Q: The target is the chaperone CesF from Enterobacteriaceae.

Target sequence: MNEQFLTDLAHTFGITLEEPTDALAFHDNDGHEWILECAPQSEILFFYCYLSNTEPEQMNKILEINSNREMLGMFLLSLKENKVLLNIAFPANKIDITEFTNLMENGYIIKKEIINSFLL

Starting minibinder: PEFSQLGPDPETGERVELAKAEIDNPNVDGVAAMARAGAPDADVILVPLAGGRALLVQDGRARILSAEEARRFLDENPELPAVQAHREFTR

Structure prediction before any mutation:
Amino acid sequence: MNEQFLTDLAHTFGITLEEPTDALAFHDNDGHEWILECAPQSEILFFYCYLSNTEPEQMNKILEINSNREMLGMFLLSLKENKVLLNIAFPANKIDITEFTNLMENGYIIKKEIINSFLL
Amino acid sequence: PEFSQLGPDPETGERVELAKAEIDNPNVDGVAAMARAGAPDADVILVPLAGGRALLVQDGRARILSAEEARRFLDENPELPAVQAHREFTR
Repeated sequence: MNEQFLTDLAHTFGITLEEPTDALAFHDNDGHEWILECAPQSEILFFYCYLSNTEPEQMNKILEINSNREMLGMFLLSLKENKVLLNIAFPANKIDITEFTNLMENGYIIKKEIINSFLL
Repeated sequence: PEFSQLGPDPETGERVELAKAEIDNPNVDGVAAMARAGAPDADVILVPLAGGRALLVQDGRARILSAEEARRFLDENPELPAVQAHREFTR
């Protein structure tokens, strides 16, 4: 069960999880909330940050940014419940603390580029 | 940086904050790397730990401050953004 992965990650950081935790949240230095959760299908992690509520005029720009693989790497912008999310889905067995830390650092950089160019 | 544990509300089933997560027994290298990843522009980072302790990330190094050491660091460096942020978090 994916509970073990979240528990193992929490133990690395020195956090004891209380049931029924299914995700961890934290805030970056700019105050934006990031969420790490396991999909119900058990082997995929979702890691994402809420950027803004969406406006209709932003749709073409979002699609243009999603085509920029140099900027986004493996991250994507997606829409959920009128919100723009910067997100990545990743196999749970492919992540250790070093890889997760790199993911966080890259996510923060990409977030700043998106906000500076699009969501100010 | 602070962590929250999320999960379903027993009454509604909606995802809510269940608890704040205190860092008691950190993997120092891991927590320091995460702190730097969330604040790549910062010269000094303080991460609150349980019991009034703190993890100080400075000059490419990380070390745990006892509660007394943490209090002293805060008093000696009141102008640092990291100290101001730490005082706001622990207020």

A: The structures are computed rather than measured, so every effect on binding described here is a prediction.

Q: What does the binder swap Phe3→Asp do in the first round?

A: Phe3, in the binder's first strand, rests against the target's Ile15 and Phe26. The variant ranks far lower and has no reliable bound pose, so the starting design remains the baseline. Burying a charged carboxylate against these hydrophobic residues is probably too costly.

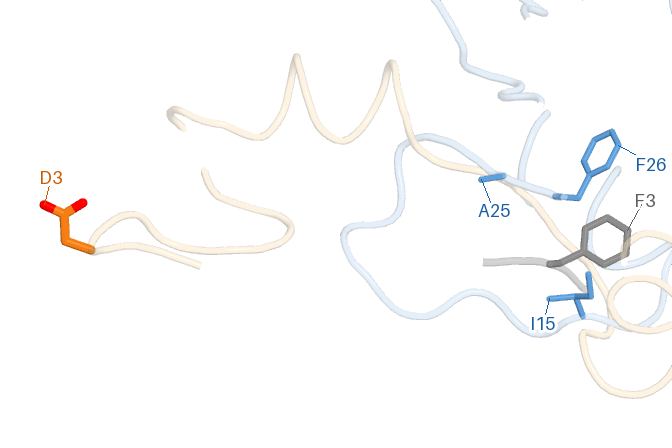
Phe3→Asp is overlaid on the earlier pose, with the old side chain gray, the new one orange, and target Ile15, Ala25 and Phe26 blue. These views use one predicted model apiece and draw its polar contacts as dashes; the text counts only contacts that most of the models share.

Q: What about Ala39→Tyr?

A: Ala39 sits in a binder loop, touching the target's Asn29. The predicted effect is negative, and alanine stays. The binder can no longer be placed with confidence, perhaps because this loop has too little room for a large ring.

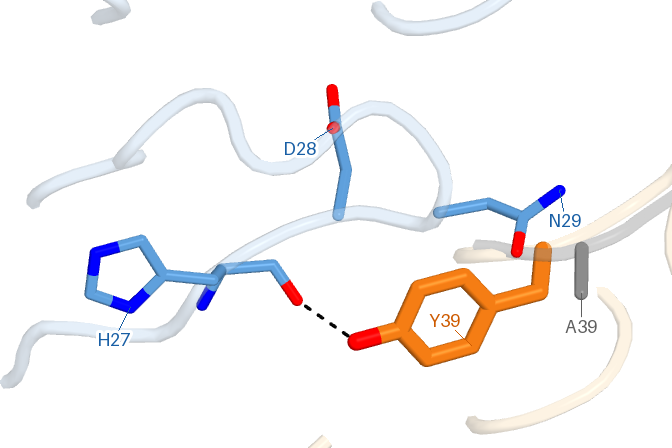
Ala39→Tyr is shown near target His27, Asp28 and Asn29.

Q: How does Phe3→Leu/Gln5→Leu fare?

A: Both are in the first strand. Phe3 meets target Ile15 and Phe26, while Gln5 lies against target Leu17 and Thr21 and hydrogen-bonds to Thr21 and the backbone of Thr16 and Glu18. The pair ranks far below the baseline and is dropped. No dependable complex emerges. Leucine cannot make glutamine's side-chain hydrogen bonds, a plausible cause, but this round does not separate the swaps.

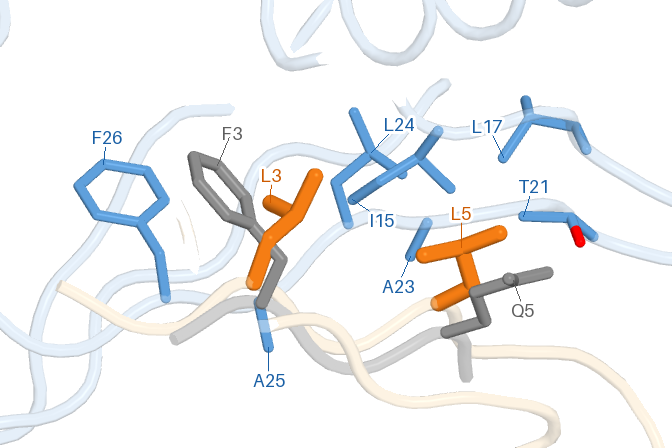
Phe3→Leu/Gln5→Leu appears with target residues including Ile15, Leu17, Thr21 and Phe26.

Q: And Gly7→Leu, further along that strand?

A: Gly7 only grazes the target's Pro20 and Asp22. The predicted effect is strongly negative, leaving the pose uncertain, so glycine is retained. A leucine side chain may crowd the target here, or the strand may need a backbone shape that glycine adopts more easily.

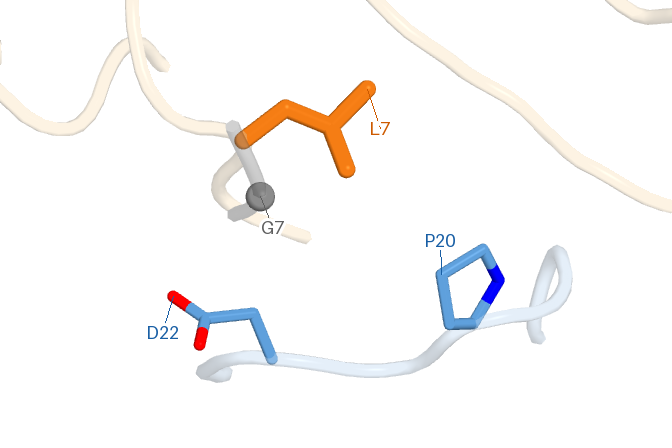
Gly7→Leu is drawn beside target Pro20 and Asp22.

Q: What happens with Gly38→Phe?

A: Gly38, in the binder's first helix, makes a backbone hydrogen bond with target Asn29. This variant ranks far higher and becomes the baseline. Phe38 keeps that bond and settles against the target's His27, Asp28, Trp34, Met104 and Tyr108, apparently filling a largely hydrophobic pocket that glycine leaves empty. Elsewhere, binder Asp24 gains a backbone hydrogen bond with target Phe13, and binder Met34 reaches target Ile97.

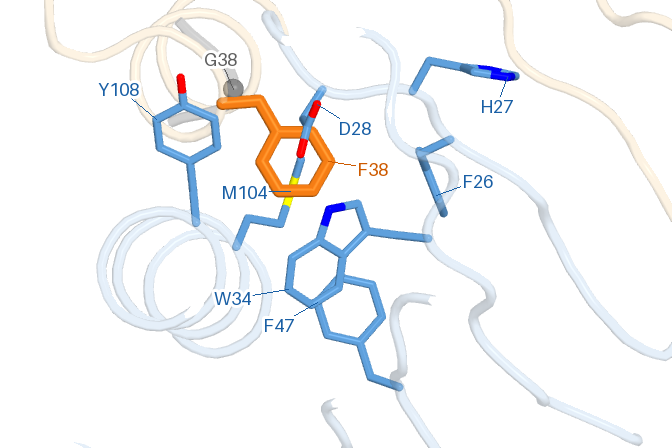
Gly38→Phe is shown among target residues including His27, Trp34, Met104 and Tyr108.

Q: Where does Pro1→Met/Leu6→Tyr land?

A: Pro1, at the binder's tip, brushes target His27. Leu6, in the first strand, contacts target Ala23 and Ala25 and forms backbone hydrogen bonds with Asp22 and Ala23. The pair ranks about level with the baseline and is not kept. Met1 reaches target Phe13, and Tyr6 preserves leucine's contacts while hydrogen-bonding to target Glu33. These additions, and others elsewhere, bring no evident benefit.

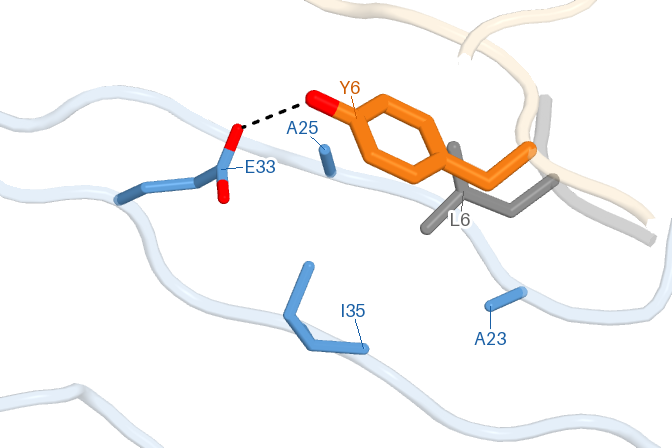
Leu6→Tyr appears with target Ala23, Ala25, Glu33 and Ile35.

Q: What does Pro8→Tyr do?

A: Pro8, in the same strand, leans on the target's Pro20. The predicted effect is neutral, so proline stays. Tyr8 gives up that contact and only skims target Asp22, while binder Gln5 gains packing against target Thr21. The contact between the prolines seems dispensable.

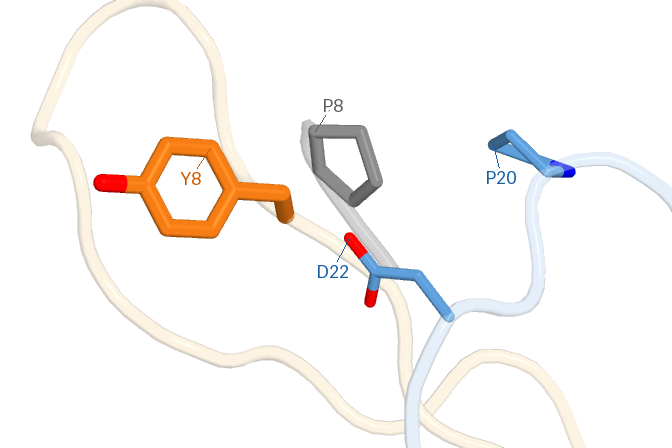
Pro8→Tyr is drawn near target Pro20 and Asp22.

Q: How about Asn27→Tyr?

A: This binder loop residue lies against target Thr12 and shares a backbone hydrogen bond with it. The variant ranks much lower, without a trustworthy pose, and is set aside. Tyrosine could in principle make the same backbone bond, so its bulk or a change in loop shape is the likelier problem.

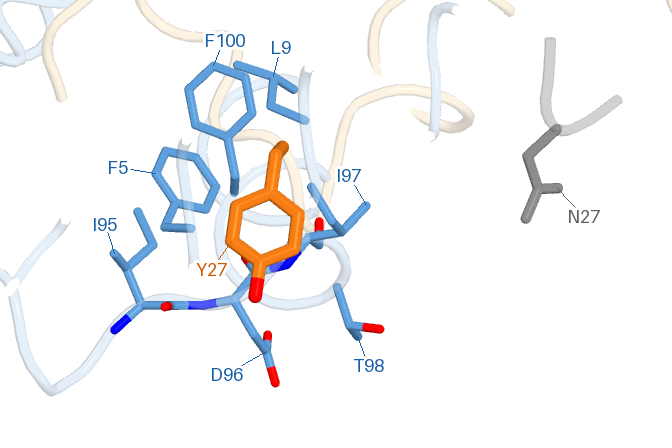
Asn27→Tyr is overlaid on the earlier pose, near target residues including Phe5, Leu9, Ile97 and Phe100.

Q: What comes of Ile23→Trp/Pro40→Val?

A: Both are in binder loops, with Ile23 touching target Phe13 and Pro40 touching target Tyr108. The predicted effect is sharply negative, and neither is carried forward. The binder's placement becomes unreliable. Tryptophan may be too large, or losing proline may loosen its loop, but the two cannot be judged separately.

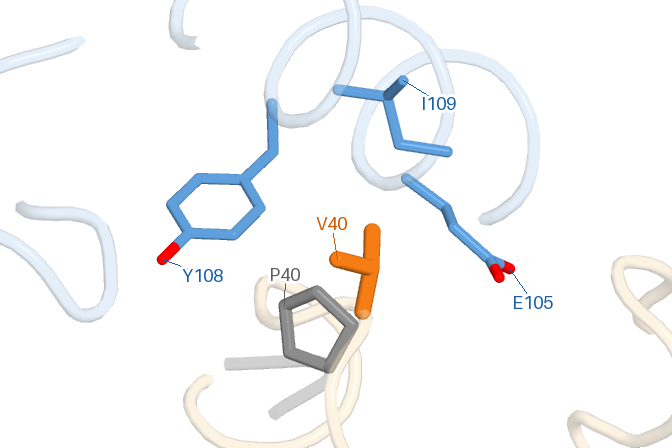
Pro40→Val is shown with target Glu105, Tyr108 and Ile109.

Q: And Ala39→Ser?

A: The binder's Ala39 still touches target Asn29. The ranking is essentially unchanged, as is the baseline. Ser39 makes the same contact. Taken with the tyrosine result, this suggests that small size matters more here than polarity.

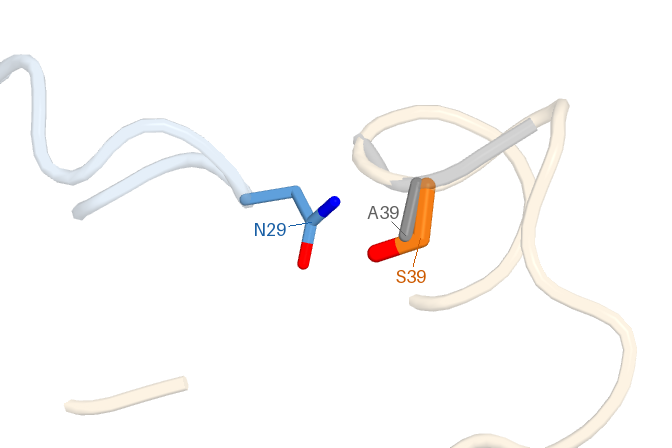
Ala39→Ser appears beside target Asn29.

Q: How does Ser4→His compare?

A: Ser4, in the binder's first strand, pairs through its backbone with target Ala25. The swap ranks about the same and is not adopted. His4 keeps the hydrogen bond, and binder Glu2 gains contact with target His27. An interaction made by the backbone probably leaves some freedom in the side chain.

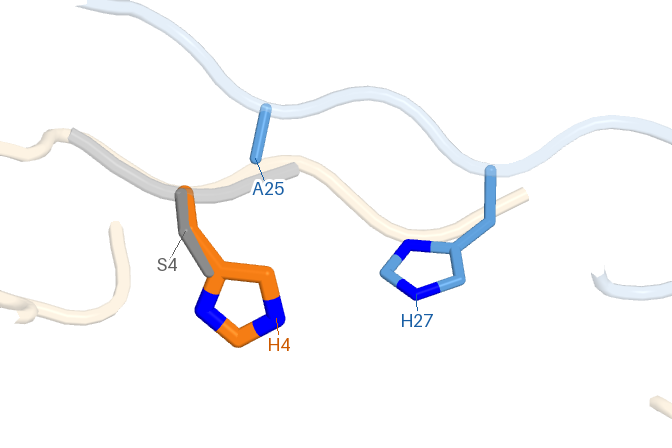
Ser4→His is drawn with target Ala25 and His27.

Q: What does Phe38→Met do?

A: The binder's Phe38 sits among target His27, Asp28, Trp34, Met104 and Tyr108, with its backbone bonded to Asn29. Methionine ranks lower, so phenylalanine stays. Met38 retains most of the packing but loses the His27 contact and the Asn29 bond. A flexible chain probably fills this pocket less well than a flat, rigid ring.

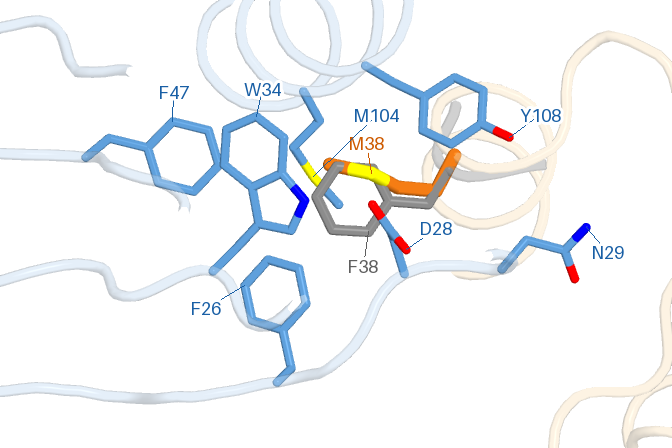
Phe38→Met is shown among target residues including Asn29, Trp34, Met104 and Tyr108.

Q: And Phe38→Tyr?

A: This swap starts from the same pocket contacts, and its predicted effect is negative, leaving the baseline as it is. Tyr38 keeps all of them, although binder Met34 loses touch with target Ile97. The contacts at the position itself do not explain the drop. One possibility is that the hydroxyl is poorly accommodated in mostly nonpolar surroundings.

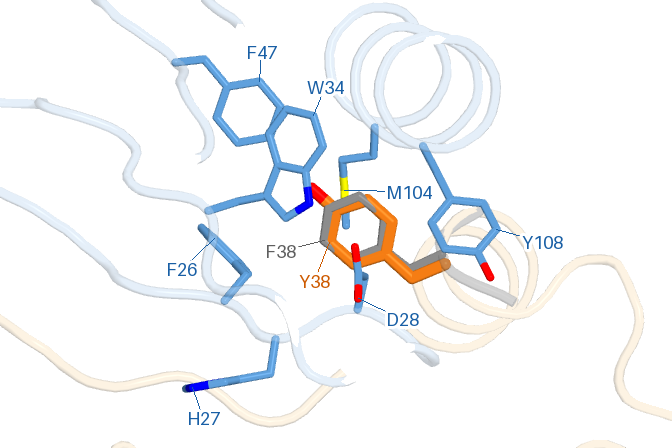
Phe38→Tyr appears with target residues including Phe26, Trp34, Phe47 and Tyr108.

Q: What about Leu18→Val?

A: Leu18, in the binder's second strand, contacts target Pro20 and Thr21. There is no appreciable change in rank, and leucine remains. The shorter valine reaches only Pro20, while binder Gln5 picks up packing against Thr21, which may compensate.

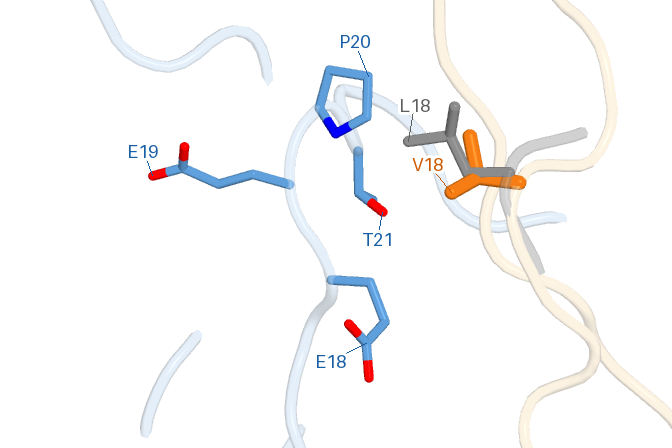
Leu18→Val is drawn near target Glu18, Glu19, Pro20 and Thr21.

Q: How does the round with Pro1→Met/Phe89→Trp go?

A: Pro1 has only a glancing contact with target His27, and Phe89, in the binder's third helix, has no consistent target contact. The pair ranks higher, and both swaps join the baseline. Met1 lies against target Phe13 and Trp89 against His27. Binder Glu2 also meets His27, binder Asp24 gains a backbone bond with target Gly14, and binder Met34 reaches target Thr101. The larger side chains may extend the buried surface. Met1 also appears in an earlier neutral pair, which hints at a role for Trp89, but neither is tested alone.

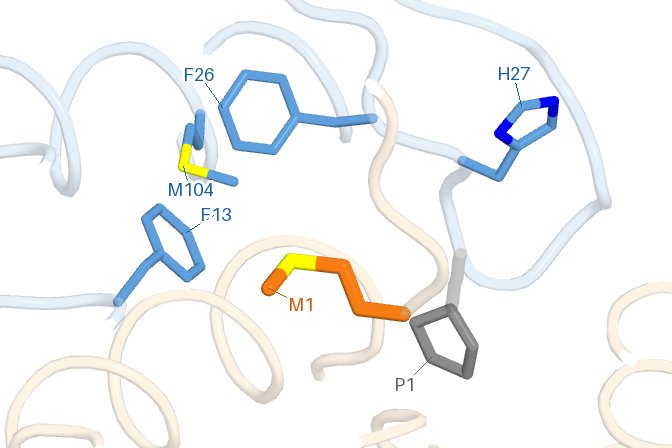
Pro1→Met is shown with target Phe13, Phe26, His27 and Met104.

Q: What does Phe3→Leu do by itself?

A: In this baseline, binder Phe3 touches target Phe13, Ile15, Leu24 and Phe26. The predicted effect is positive, and Leu3 is carried forward. It contacts just Phe13 and Phe26. Binder Gln5 gains packing with target Thr21 but loses Leu17 and its bond to Glu18, binder Leu6 gains target Ile35, and binder Phe38 loses target His27.

The contacts offer no clear explanation, though a smaller hydrophobic side chain may let the strand seat better. The result casts suspicion on Gln5→Leu in the earlier pair, with the caveat that the baseline has since changed.

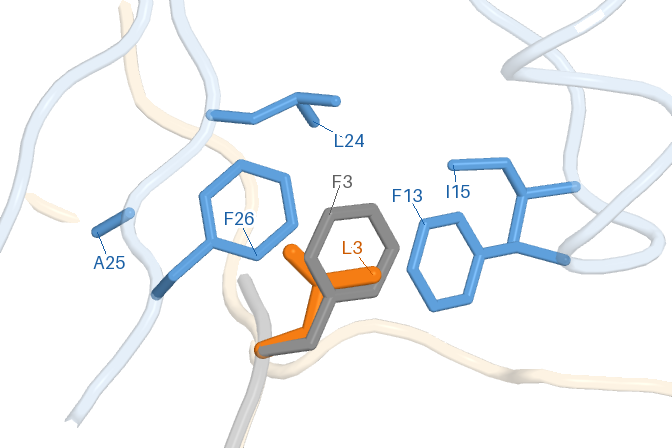
Phe3→Leu appears among target Phe13, Ile15, Leu24, Ala25 and Phe26.

Q: What happens with Pro26→Met/Pro40→Leu?

A: These binder loop prolines rest on target Phe13 and Tyr108, respectively. The variant ranks far lower and yields no convincing pose, so both stay. Proline restricts the backbone and may hold these loops in shape. Both rounds that replace Pro40 fare badly, but each includes another swap.

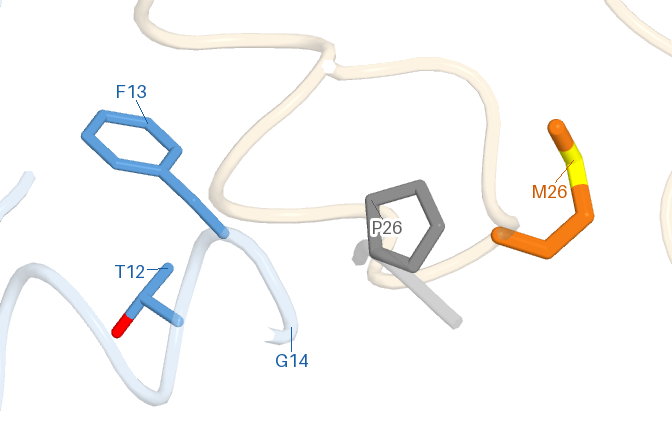
Pro26→Met is drawn beside target Thr12, Phe13 and Gly14.

Q: And Leu56→Val?

A: Leu56, in the binder's fourth strand, makes no lasting contact with the target. The predicted effect is neutral, and the baseline holds. Valine also stays out of the interface, which probably explains the tolerance, although binder Asp24 loses its backbone bond with target Phe13.

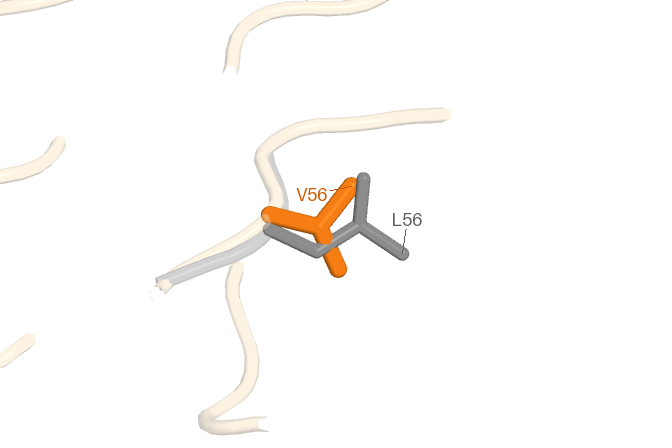
Leu56→Val is shown with no target residue close enough to draw.

Q: How does Ala37→Tyr/Trp89→Asp fare?

A: Ala37, in the binder's first helix, sits against target Met104 and Glu105, while Trp89 contacts target His27. The pair ranks far below the baseline and is discarded, with no reliable bound arrangement. Tyrosine may crowd the target's helix, and aspartate lacks tryptophan's broad packing surface. Either or both could be responsible.

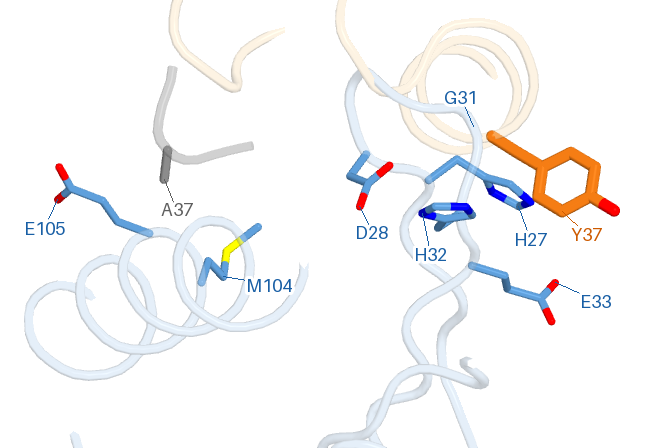
Ala37→Tyr is overlaid on the earlier pose, with target residues including His27, Asp28, Met104 and Glu105.

Q: Which design ranks highest overall?

A: The one carrying Pro1→Met/Phe3→Leu/Gly38→Phe/Phe89→Trp. It ranks far higher than the start, and its interface is predicted with confidence.

Its sequence: MELSQLGPDPETGERVELAKAEIDNPNVDGVAAMARAFAPDADVILVPLAGGRALLVQDGRARILSAEEARRFLDENPELPAVQAHREWTR

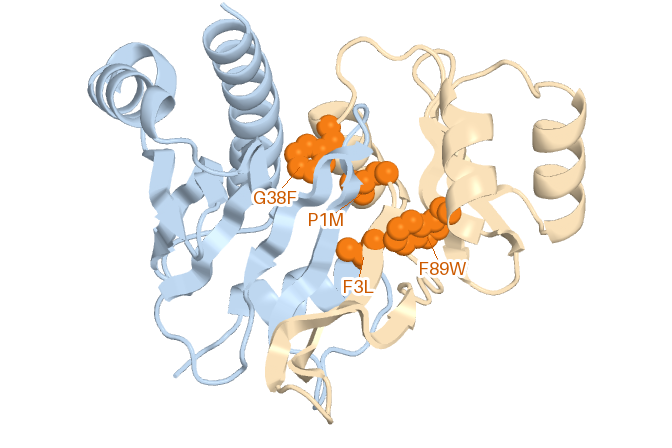
The whole final complex is shown with the target pale blue, the binder pale orange, and side chains that differ from the start as orange spheres.

Q: What does this target want from a binder?

A: The predictions favor a strand that pairs with the target's backbone between Asp22 and His27, supported by hydrophobic packing. In that binder strand, they prefer leucine to phenylalanine at position 3, and support keeping Gly7 and probably the hydrogen-bonding Gln5. At binder position 38, phenylalanine suits the pocket by target Trp34, Met104 and Tyr108 better than methionine or tyrosine, and far better than glycine.

They also favor binder Met1 and Trp89 together, against target Phe13 and His27, along with binder Asn27 and a small residue at position 39. Binder Met34 adds hydrophobic packing, and binder Arg15 forms salt bridges with target Asp22 and Glu37, though neither is varied. Binder positions 4, 8, 18 and 56 tolerate the swaps tried.

The predictions argue against aspartate at binder position 3 and bulky side chains at 7, 27 and 39. Keeping the binder's Ile23, Pro26, Ala37 and Pro40 also looks prudent, although that evidence comes only from paired swaps.